Mutating a nanobody against Helicobacter pylori beta-lactamase

The target is beta-lactamase from Helicobacter pylori: MASQTPKELVDLGMLSYGKQDFSKARKYFERACNLNYGGGCGALGDLYDDGKGVEKNLTKAAYLYSKACELKESFGCGALAVLYINGQGVEKNLTKADQYISKACKLGDQEACEVLKEK

The starting nanobody, numbered sequentially rather than by an antibody scheme, is: EVQLLESGGGEVQPGGSLRLSCAASGFTFHLASLSWYRQAPGKQREWVSVITGYGNIKYAESVKGRFTISRDNAKNTLYLQMSSLRAEDTAVYYCAKFPFGASNYGEDSVDYWGQGTLVTVKP

Modelled complex:
């Protein structure tokens, strides 16, 4: 536990998730996020977005996705953009959505890049 | 566990309309890119339409102007509104899910399929 890497924590969280132990998955993702691992923050955000192991909270999901995006995790940038597109947990804002789509594209999200080309 | 359950298929006369539904569970629906595929008897499965997590929509040329893809994120449901149906639209229609951020929407990139719903357009 004390010597586990953030990636190992996310792997344990995903294992717990697969067993539908969402409370345990949340704890692993939370630890990884607290160690500034973007994958942990993104996974934790997804639990709040879907209401698995926690009460659904789109405002907290948006915060966690934003943190994942700041930590160079393209999933966080893309997920946050989707929340801005739909006005979920944040006020709908297509200008901010485009900014986060651009960040996701630069971090390797090819779907985001294709969306930008069609504007 | 991911589930995709299609419904709304049936028999219809040429020129008729049908609305297909795909009820989804087991994943964060609004983030997924989702598509419809179809397979006519004796033919390869072919792509019909896609709606991405970002909201971008594309159609196969054979259905443009006649079919409309949409999603209801509150109900976790994907739809295909089909109008001006022709005999050549007769097929089993499949809902398909891609991982978020997929680099393409080809059949090989689908990670989960529904079981299909049959649409028959009478000659």
């Amino acid at each position: 536990m004390a010597s586990q890497t953030p990636k190992e924590l996310v792997d344990l969280g995903m294992l717990s998730y697969g067993k539908q132990d969402f409370s345990k998955a949340r704890k692993y993702f939370e630890r990884a996020c607290n160690l500034n691992y973007g994958g942990g923050c993104g996974a934790l955000g997804d639990l709040y977005d879907d209401g698995k192991g926690v009460e659904k909270n789109l405002t907290k999901a948006a915060y966690l996705y934003s943190k994942a995006c700041e930590l160079k995790e393209s999933f966080g940038c893309g997920a946050l953009a989707v929340l801005y597109i739909n006005g979920q947990g944040v006020e709908k804002n297509l200008t901010k959505a485009d900014q986060y789509i651009s960040k996701a594209c630069k971090l390797g999200d090819q779907e985001a890049c294709e969306v930008l080309k069609e504007k | 566990e991911v589930q995709l359950l299609e419904s709304g298929g049936g028999e219809v006369q040429p020129g008729g309309s049908l609305r297909l539904s795909c009820a989804a569970s087991g994943f964060t629906f609004h983030l997924a890119s989702l598509s419809w595929y179809r397979q006519a008897p004796g033919k390869q499965r072919e792509w019909v339409s896609v709606i991405t997590g970002y909201g971008n929509i594309k159609y196969a040329e054979s259905v443009k102007g006649r079919f409309t893809i949409s999603r209801d994120n509150a109900k976790n449901t994907l739809y295909l509104q089909m109008s001006s149906l022709r005999a050549e639209d007769t097929a089993v229609y499949y809902c398909a899910k891609f991982p978020f951020g997929a680099s393409n929407y080809g059949e090989d990139s689908v990670d989960y399929w529904g079981q299909g719903t049959l649409v028959t357009v009478k000659p």

Every structure and every effect on binding described here is predicted by computation, not measured.

Trial 1 changes the binder's asparagine 56 to arginine in CDR2, and the calculation strongly favors it. Asparagine makes a hydrogen bond to the target's Glu118. Arginine forms salt bridges with both Glu111 and Glu118 and lies against Glu114 and Val115 on the same target helix. A long, positive side chain probably suits this cluster of acids. Nearby, the binder's Thr52 replaces its Ser33 as a hydrogen-bond partner of Glu111. This variant becomes the running best.

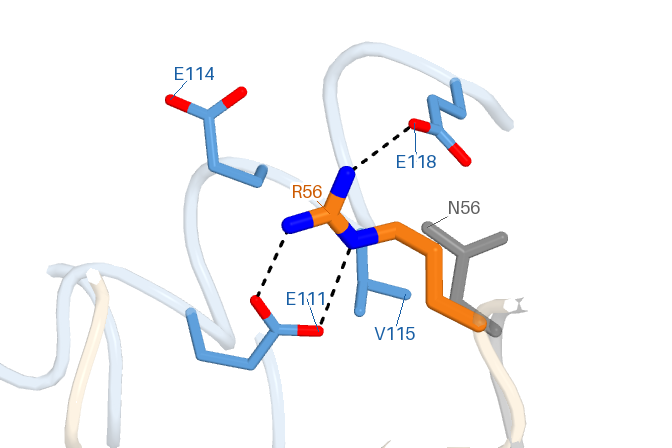
Asparagine 56 (gray) to arginine (orange), with the target's Glu111, Glu114, Val115 and Glu118 (blue). Dashes in these pictures mark polar contacts in a single prediction; only those that persist from model to model count as bonds in the text.

In trial 2, tyrosine 54 to leucine, also in CDR2, is strongly disfavored. The tyrosine rests on a largely nonpolar target patch that includes Gly78, Val82, Ile85, Ile101, Ala112 and Val115, and it hydrogen-bonds to the target's Asp109. With leucine, the binder cannot be placed reliably. Hydrophobic character alone seems insufficient here, since leucine has neither the reach of the ring nor its hydroxyl.

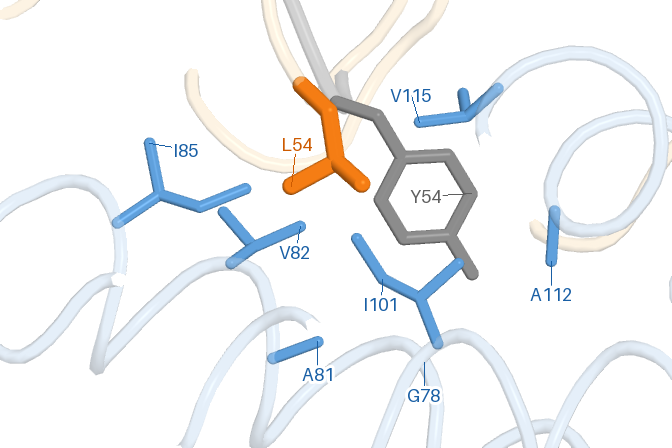
Tyrosine 54 to leucine, laid onto the earlier design's pose beside the target's Val82, Ile85, Ile101 and Val115.

Trial 3 combines leucine 31 to tyrosine in CDR1 with tyrosine 54 to leucine, and the pair is heavily disfavored. In the running best, the binder's Leu31 makes nonpolar contact with the target's Phe75, Ala79 and Val82. The variant gives no dependable model of the complex. Because leucine at 54 does that unaided, little can be concluded about tyrosine at 31.

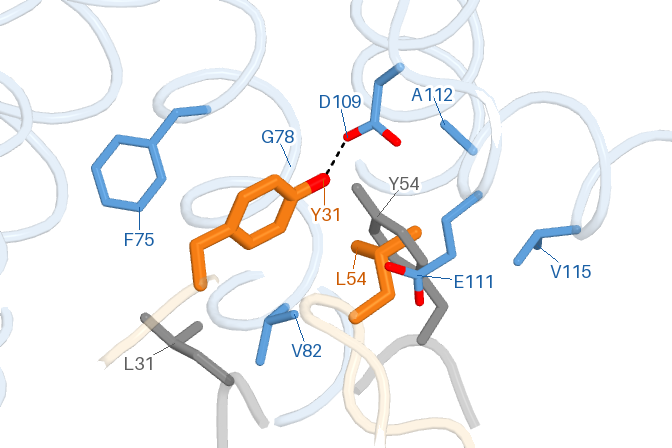
Leucine 31 to tyrosine and tyrosine 54 to leucine, with the target's Phe75, Val82, Asp109 and Val115.

The calculation strongly disfavors trial 4, threonine 52 to lysine in CDR2. Threonine sits against the target's Glu111 and hydrogen-bonds to it, whereas the lysine variant finds no convincing position on the target. Opposite charges might be expected to attract, but this spot may call for a short side chain with a precisely placed hydroxyl.

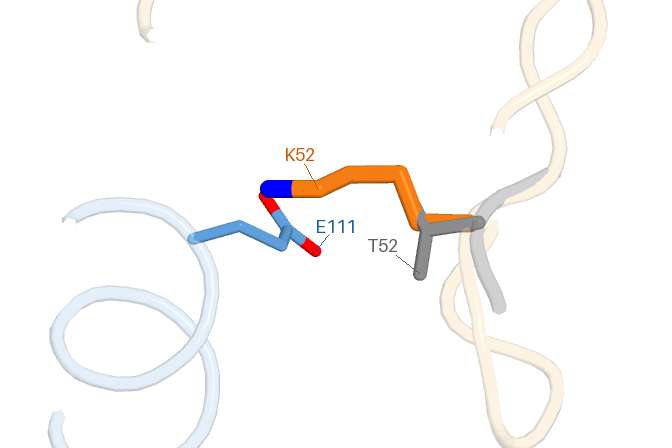
Threonine 52 to lysine, superimposed on the earlier design's pose next to the target's Glu111.

Trial 5, alanine 102 to lysine in CDR3, is favored. Alanine only grazes the target's Glu111, and lysine scarcely does more with Gln110 and Glu111. Next door, however, the binder's Gly101 gains backbone-to-backbone hydrogen bonds with both. The binder's His30 and Tyr105 lose their packing against the target's Gln88 and Glu111, respectively. The benefit may come from a better seated loop, or from positive charge near an acidic surface. Lys102 joins Arg56 in the running best.

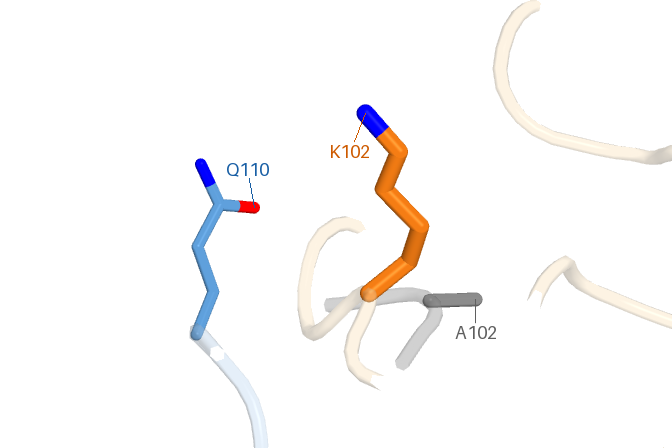
Alanine 102 to lysine, with the target's Gln110.

Trial 6 takes histidine 30 to arginine in CDR1 and is disfavored by a wide margin. Histidine hydrogen-bonds to the target's Asp49, while arginine makes a salt bridge there and a hydrogen bond to the target's Tyr65. Elsewhere, the binder's Thr28 shifts its packing from the target's Asp50 to Asp46, its Phe100 leaves the target's Gly78, and its Gly101 loses the backbone bond to Glu111. Accommodating the longer side chain may unsettle the wider interface.

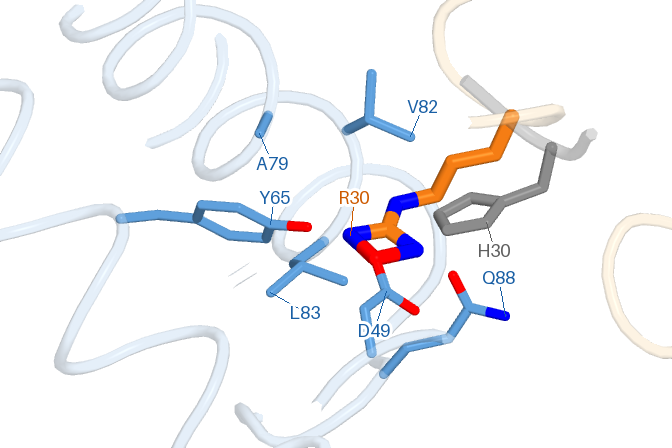
Histidine 30 to arginine, with the target's Asp49, Tyr65, Val82 and Gln88.

Threonine 52 to asparagine and tyrosine 54 to tryptophan, made together in trial 7, are strongly disfavored. The original residues hydrogen-bond to the target's Glu111 and Asp109, respectively, and the variant has no trustworthy placement. One side chain stays polar and the other aromatic, so exact shape probably matters in at least one of these CDR2 positions, though the trial cannot say which.

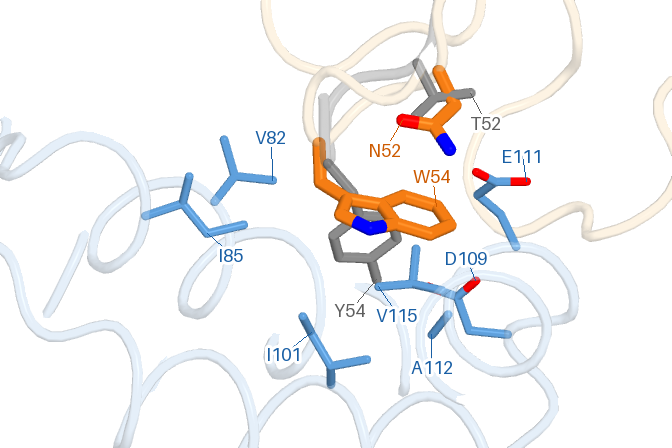
Threonine 52 to asparagine and tyrosine 54 to tryptophan, laid onto the earlier design's pose with the target's Val82, Asp109 and Glu111.

In trial 8, serine 103 to threonine in CDR3 is disfavored by the calculation. Serine touches the target's Gln110, and threonine reaches Glu111 as well. Yet the binder's Gly101 loses its backbone bonds to those residues, and its His30 no longer rests against the target's Asp49. Threonine branches close to the backbone, which may push the loop out of its preferred shape.

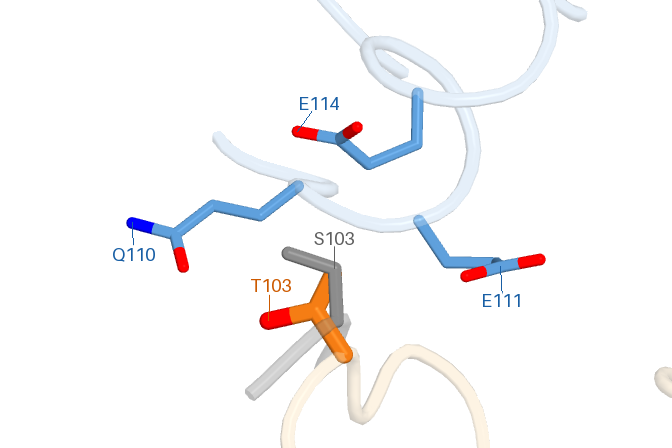
Serine 103 to threonine, with the target's Gln110, Glu111 and Glu114.

Trial 9 converts glycine 101 to leucine in CDR3, a mutation the calculation heavily disfavors. Leucine meets the target's Phe75 and Gly78, but the backbone hydrogen bonds to Gln110 and Glu111 disappear. Having no side chain, glycine probably lets the two backbones approach closely, and the added nonpolar contact appears to be poor compensation.

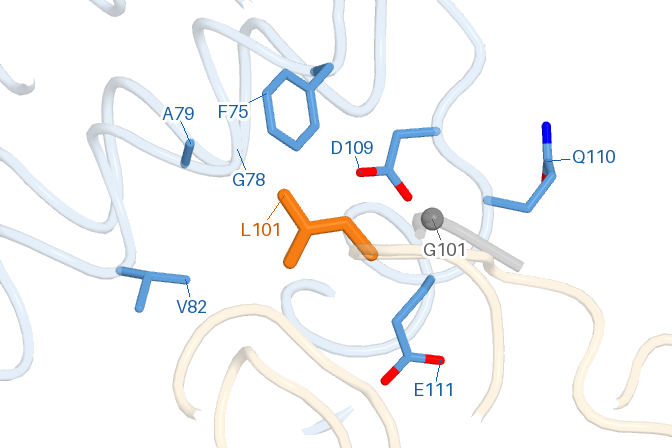
Glycine 101 to leucine, with the target's Phe75, Gly78, Gln110 and Glu111.

Trial 10 pairs leucine 31 to isoleucine with arginine 56 to tyrosine and is strongly disfavored. Isoleucine keeps leucine's target partners, Phe75, Ala79 and Val82. Tyrosine lies along the target's Glu111, Glu114 and Val115 but cannot form arginine's salt bridges, and the binder's Thr52 also lets go of Glu111. New contacts elsewhere, including a hydrogen bond from the binder's Tyr54 to the backbone of the target's Ala112, do not compensate. The lost charge is the likelier cause, although neither mutation is isolated.

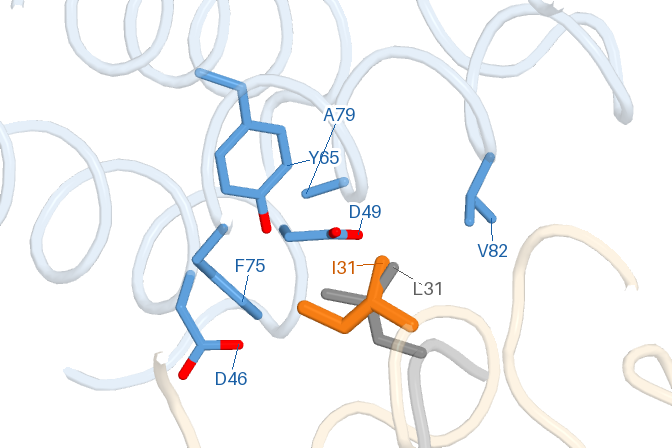
Leucine 31 to isoleucine, with the target's Phe75, Ala79 and Val82.

In trial 11, glycine 53 to alanine in CDR2 and tyrosine 105 to lysine in CDR3 are together favored. Position 53 only brushes the target's Val82, before and after. Lysine gives up tyrosine's hydrogen bond to the target's Glu111 and finds no lasting partner. Meanwhile, the binder's His30 and Tyr54 gain contact with the target's Gln88 and Ile85, respectively. The mutated residues' own contacts do not explain the result, and neither can take sole credit. Both are carried into the running best.

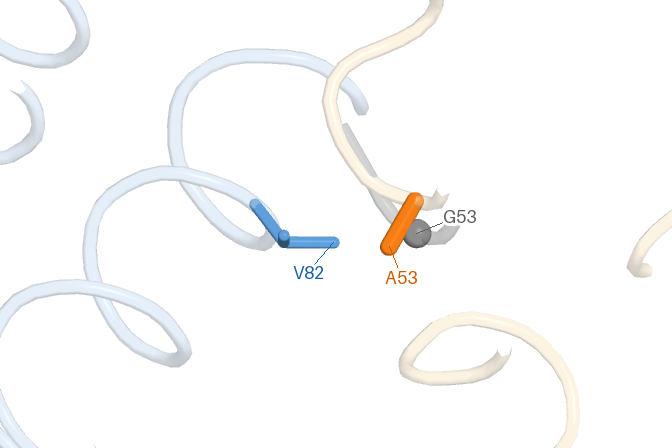
Glycine 53 to alanine, with the target's Val82.

Trial 12, tyrosine 54 to lysine, is disfavored by a large margin. The aromatic ring and its hydrogen bond to the target's Asp109 are removed, and no reliable complex emerges. Although lysine could in principle pair with that aspartate, a charged, flexible chain is probably a poor match for the surrounding valines and isoleucines.

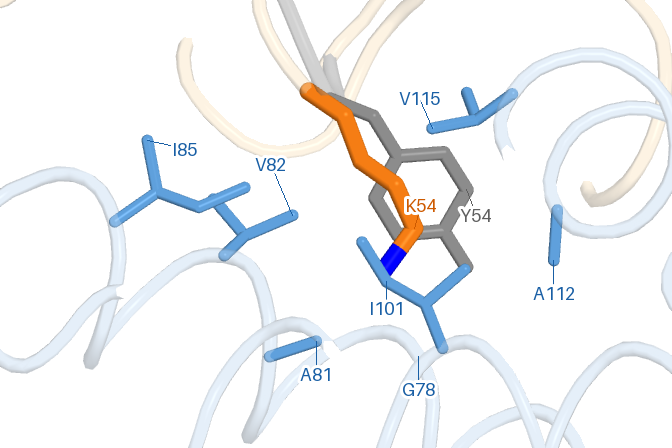
Tyrosine 54 to lysine, overlaid on the earlier design's pose with the target's Val82, Ile85, Ile101 and Val115.

Trial 13 makes two mutations, leucine 31 to isoleucine and tyrosine 54 to histidine, and the calculation strongly disfavors them. Both original side chains touch the target's Val82, but the variant's placement is too uncertain to give contacts. Histidine is smaller and more polar than tyrosine and may cover the nonpolar patch poorly, though isoleucine could share the blame.

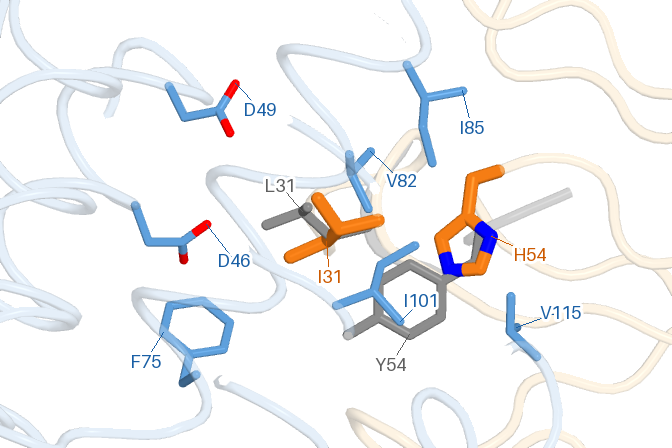
Leucine 31 to isoleucine and tyrosine 54 to histidine, laid onto the earlier design's pose with the target's Phe75, Val82, Ile85 and Ile101.

Histidine 30 to lysine, in trial 14, is disfavored. Histidine hydrogen-bonds to the target's Asp49 and leans on its Gln88. Lysine forms a salt bridge with the first and adds a hydrogen bond to the second, so the contacts do not account for the outcome. As with arginine here, a salt bridge may not repay the cost of ordering a long side chain and removing its water.

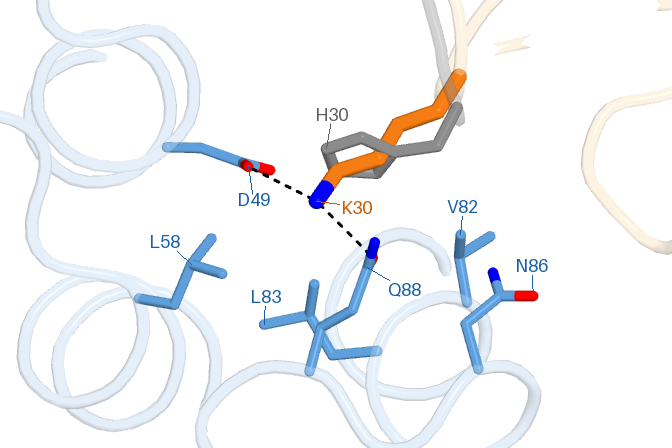
Histidine 30 to lysine, with the target's Asp49, Asn86 and Gln88.

Trial 15 changes phenylalanine 27 to leucine in CDR1 and phenylalanine 100 to tyrosine in CDR3, and is heavily disfavored. Position 27 stays at the fringe, near the target's Asp50. The binder's Phe100 lies against the target's Phe75, Gly78 and Val82. Tyrosine keeps only Phe75 of these and hydrogen-bonds to the target's Asp109 and the backbone of its Ser74. The hydroxyl may draw the ring off its nonpolar seat, but an effect of leucine on CDR1 cannot be excluded.

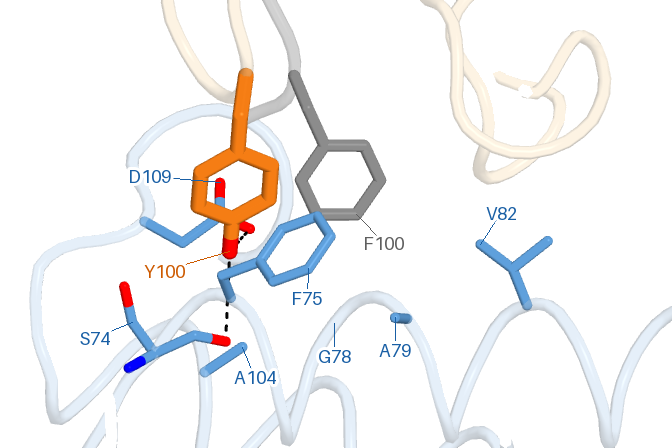
Phenylalanine 100 to tyrosine, with the target's Ser74, Phe75, Gly78, Val82 and Asp109.

In trial 16, phenylalanine 27 to tryptophan with leucine 31 to valine is strongly disfavored. In the running best, Phe27 hardly reaches the target, while Leu31 covers the target's Phe75, Ala79 and Val82. The variant settles into no credible arrangement. Valine may be too short for that patch, or the bulky tryptophan may distort CDR1.

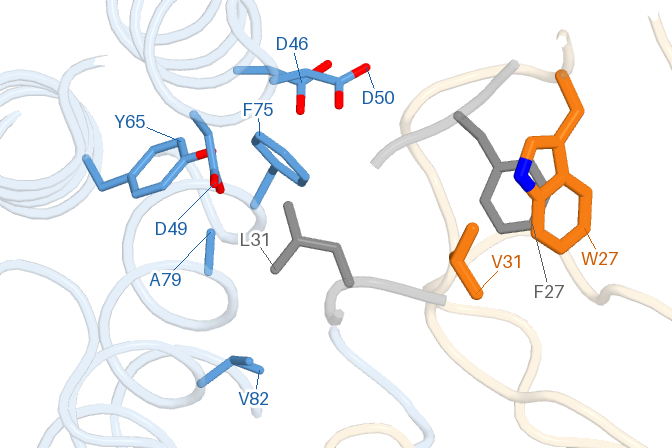
Phenylalanine 27 to tryptophan and leucine 31 to valine, superimposed on the earlier design's pose with the target's Asp50, Phe75, Ala79 and Val82.

Trial 17, serine 103 to asparagine, is essentially neutral in the calculation. Serine now only skims the target, while asparagine makes a backbone hydrogen bond to the target's Gln110. The binder's Asn104 gains a hydrogen bond to the target's Glu111 as Gly101 loses its own. These changes plausibly cancel, and the running best keeps serine.

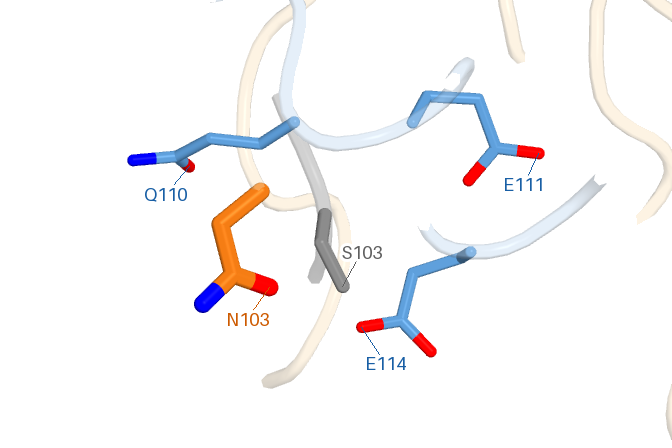
Serine 103 to asparagine, with the target's Gln110, Glu111 and Glu114.

Trial 18 applies threonine 52 to lysine to the current running best, where it is again strongly disfavored. This time the complex can be modelled. Lysine touches the target's Glu111 without threonine's hydrogen bond. Although the binder's Ser33 gains a bond to that glutamate, Arg56 loses its salt bridge to it and Gly101 its backbone bond. Lysine appears to disrupt a network that several binder residues share.

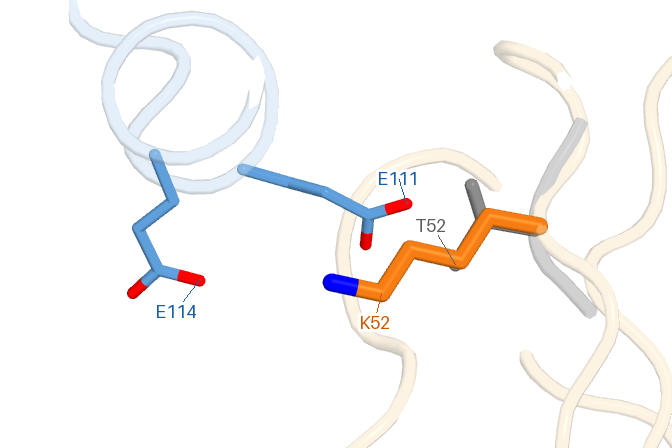
Threonine 52 to lysine, with the target's Glu111 and Glu114.

The best design overall comes from trial 11 and carries Ala53, Arg56, Lys102 and Lys105. The calculation strongly favors it over the start and predicts its interface with confidence. Its sequence is: EVQLLESGGGEVQPGGSLRLSCAASGFTFHLASLSWYRQAPGKQREWVSVITAYGRIKYAESVKGRFTISRDNAKNTLYLQMSSLRAEDTAVYYCAKFPFGKSNKGEDSVDYWGQGTLVTVKP

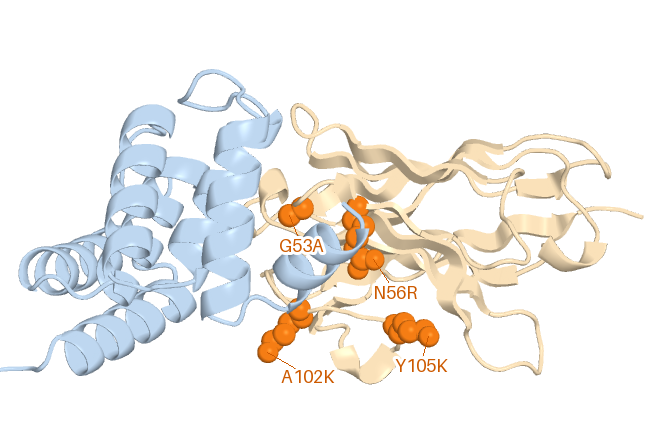
The whole final complex, with the target pale blue, the binder pale orange and the side chains that differ from the start as orange spheres.

The predictions favor a binder that covers the nonpolar surface around the target's Val82 with Leu31, Tyr54 and Phe100. Tyrosine at 54 supplies both a broad ring and a hydrogen bond to the target's Asp109, and every variant that replaces it is strongly disfavored. The case for leucine at 31 and phenylalanine at 100 is less direct, because both are changed only alongside other mutations.

Around that surface, the predictions favor well-fitted partners for the target's acids. The binder's Arg56 bridges Glu111 and Glu118, its Lys58 also pairs with Glu118, its small Thr52 hydrogen-bonds to Glu111, and its Gly101 meets the backbone of Gln110 and Glu111. In CDR1, Thr28 and His30 hydrogen-bond to the target's Asp46 and Asp49. Lysine is accommodated at the binder's peripheral positions 102 and 105. The choices to avoid are long positive side chains at 30 or 52, bulk at 101 and threonine at 103, since a new contact seems to be worth little when it displaces those already in place.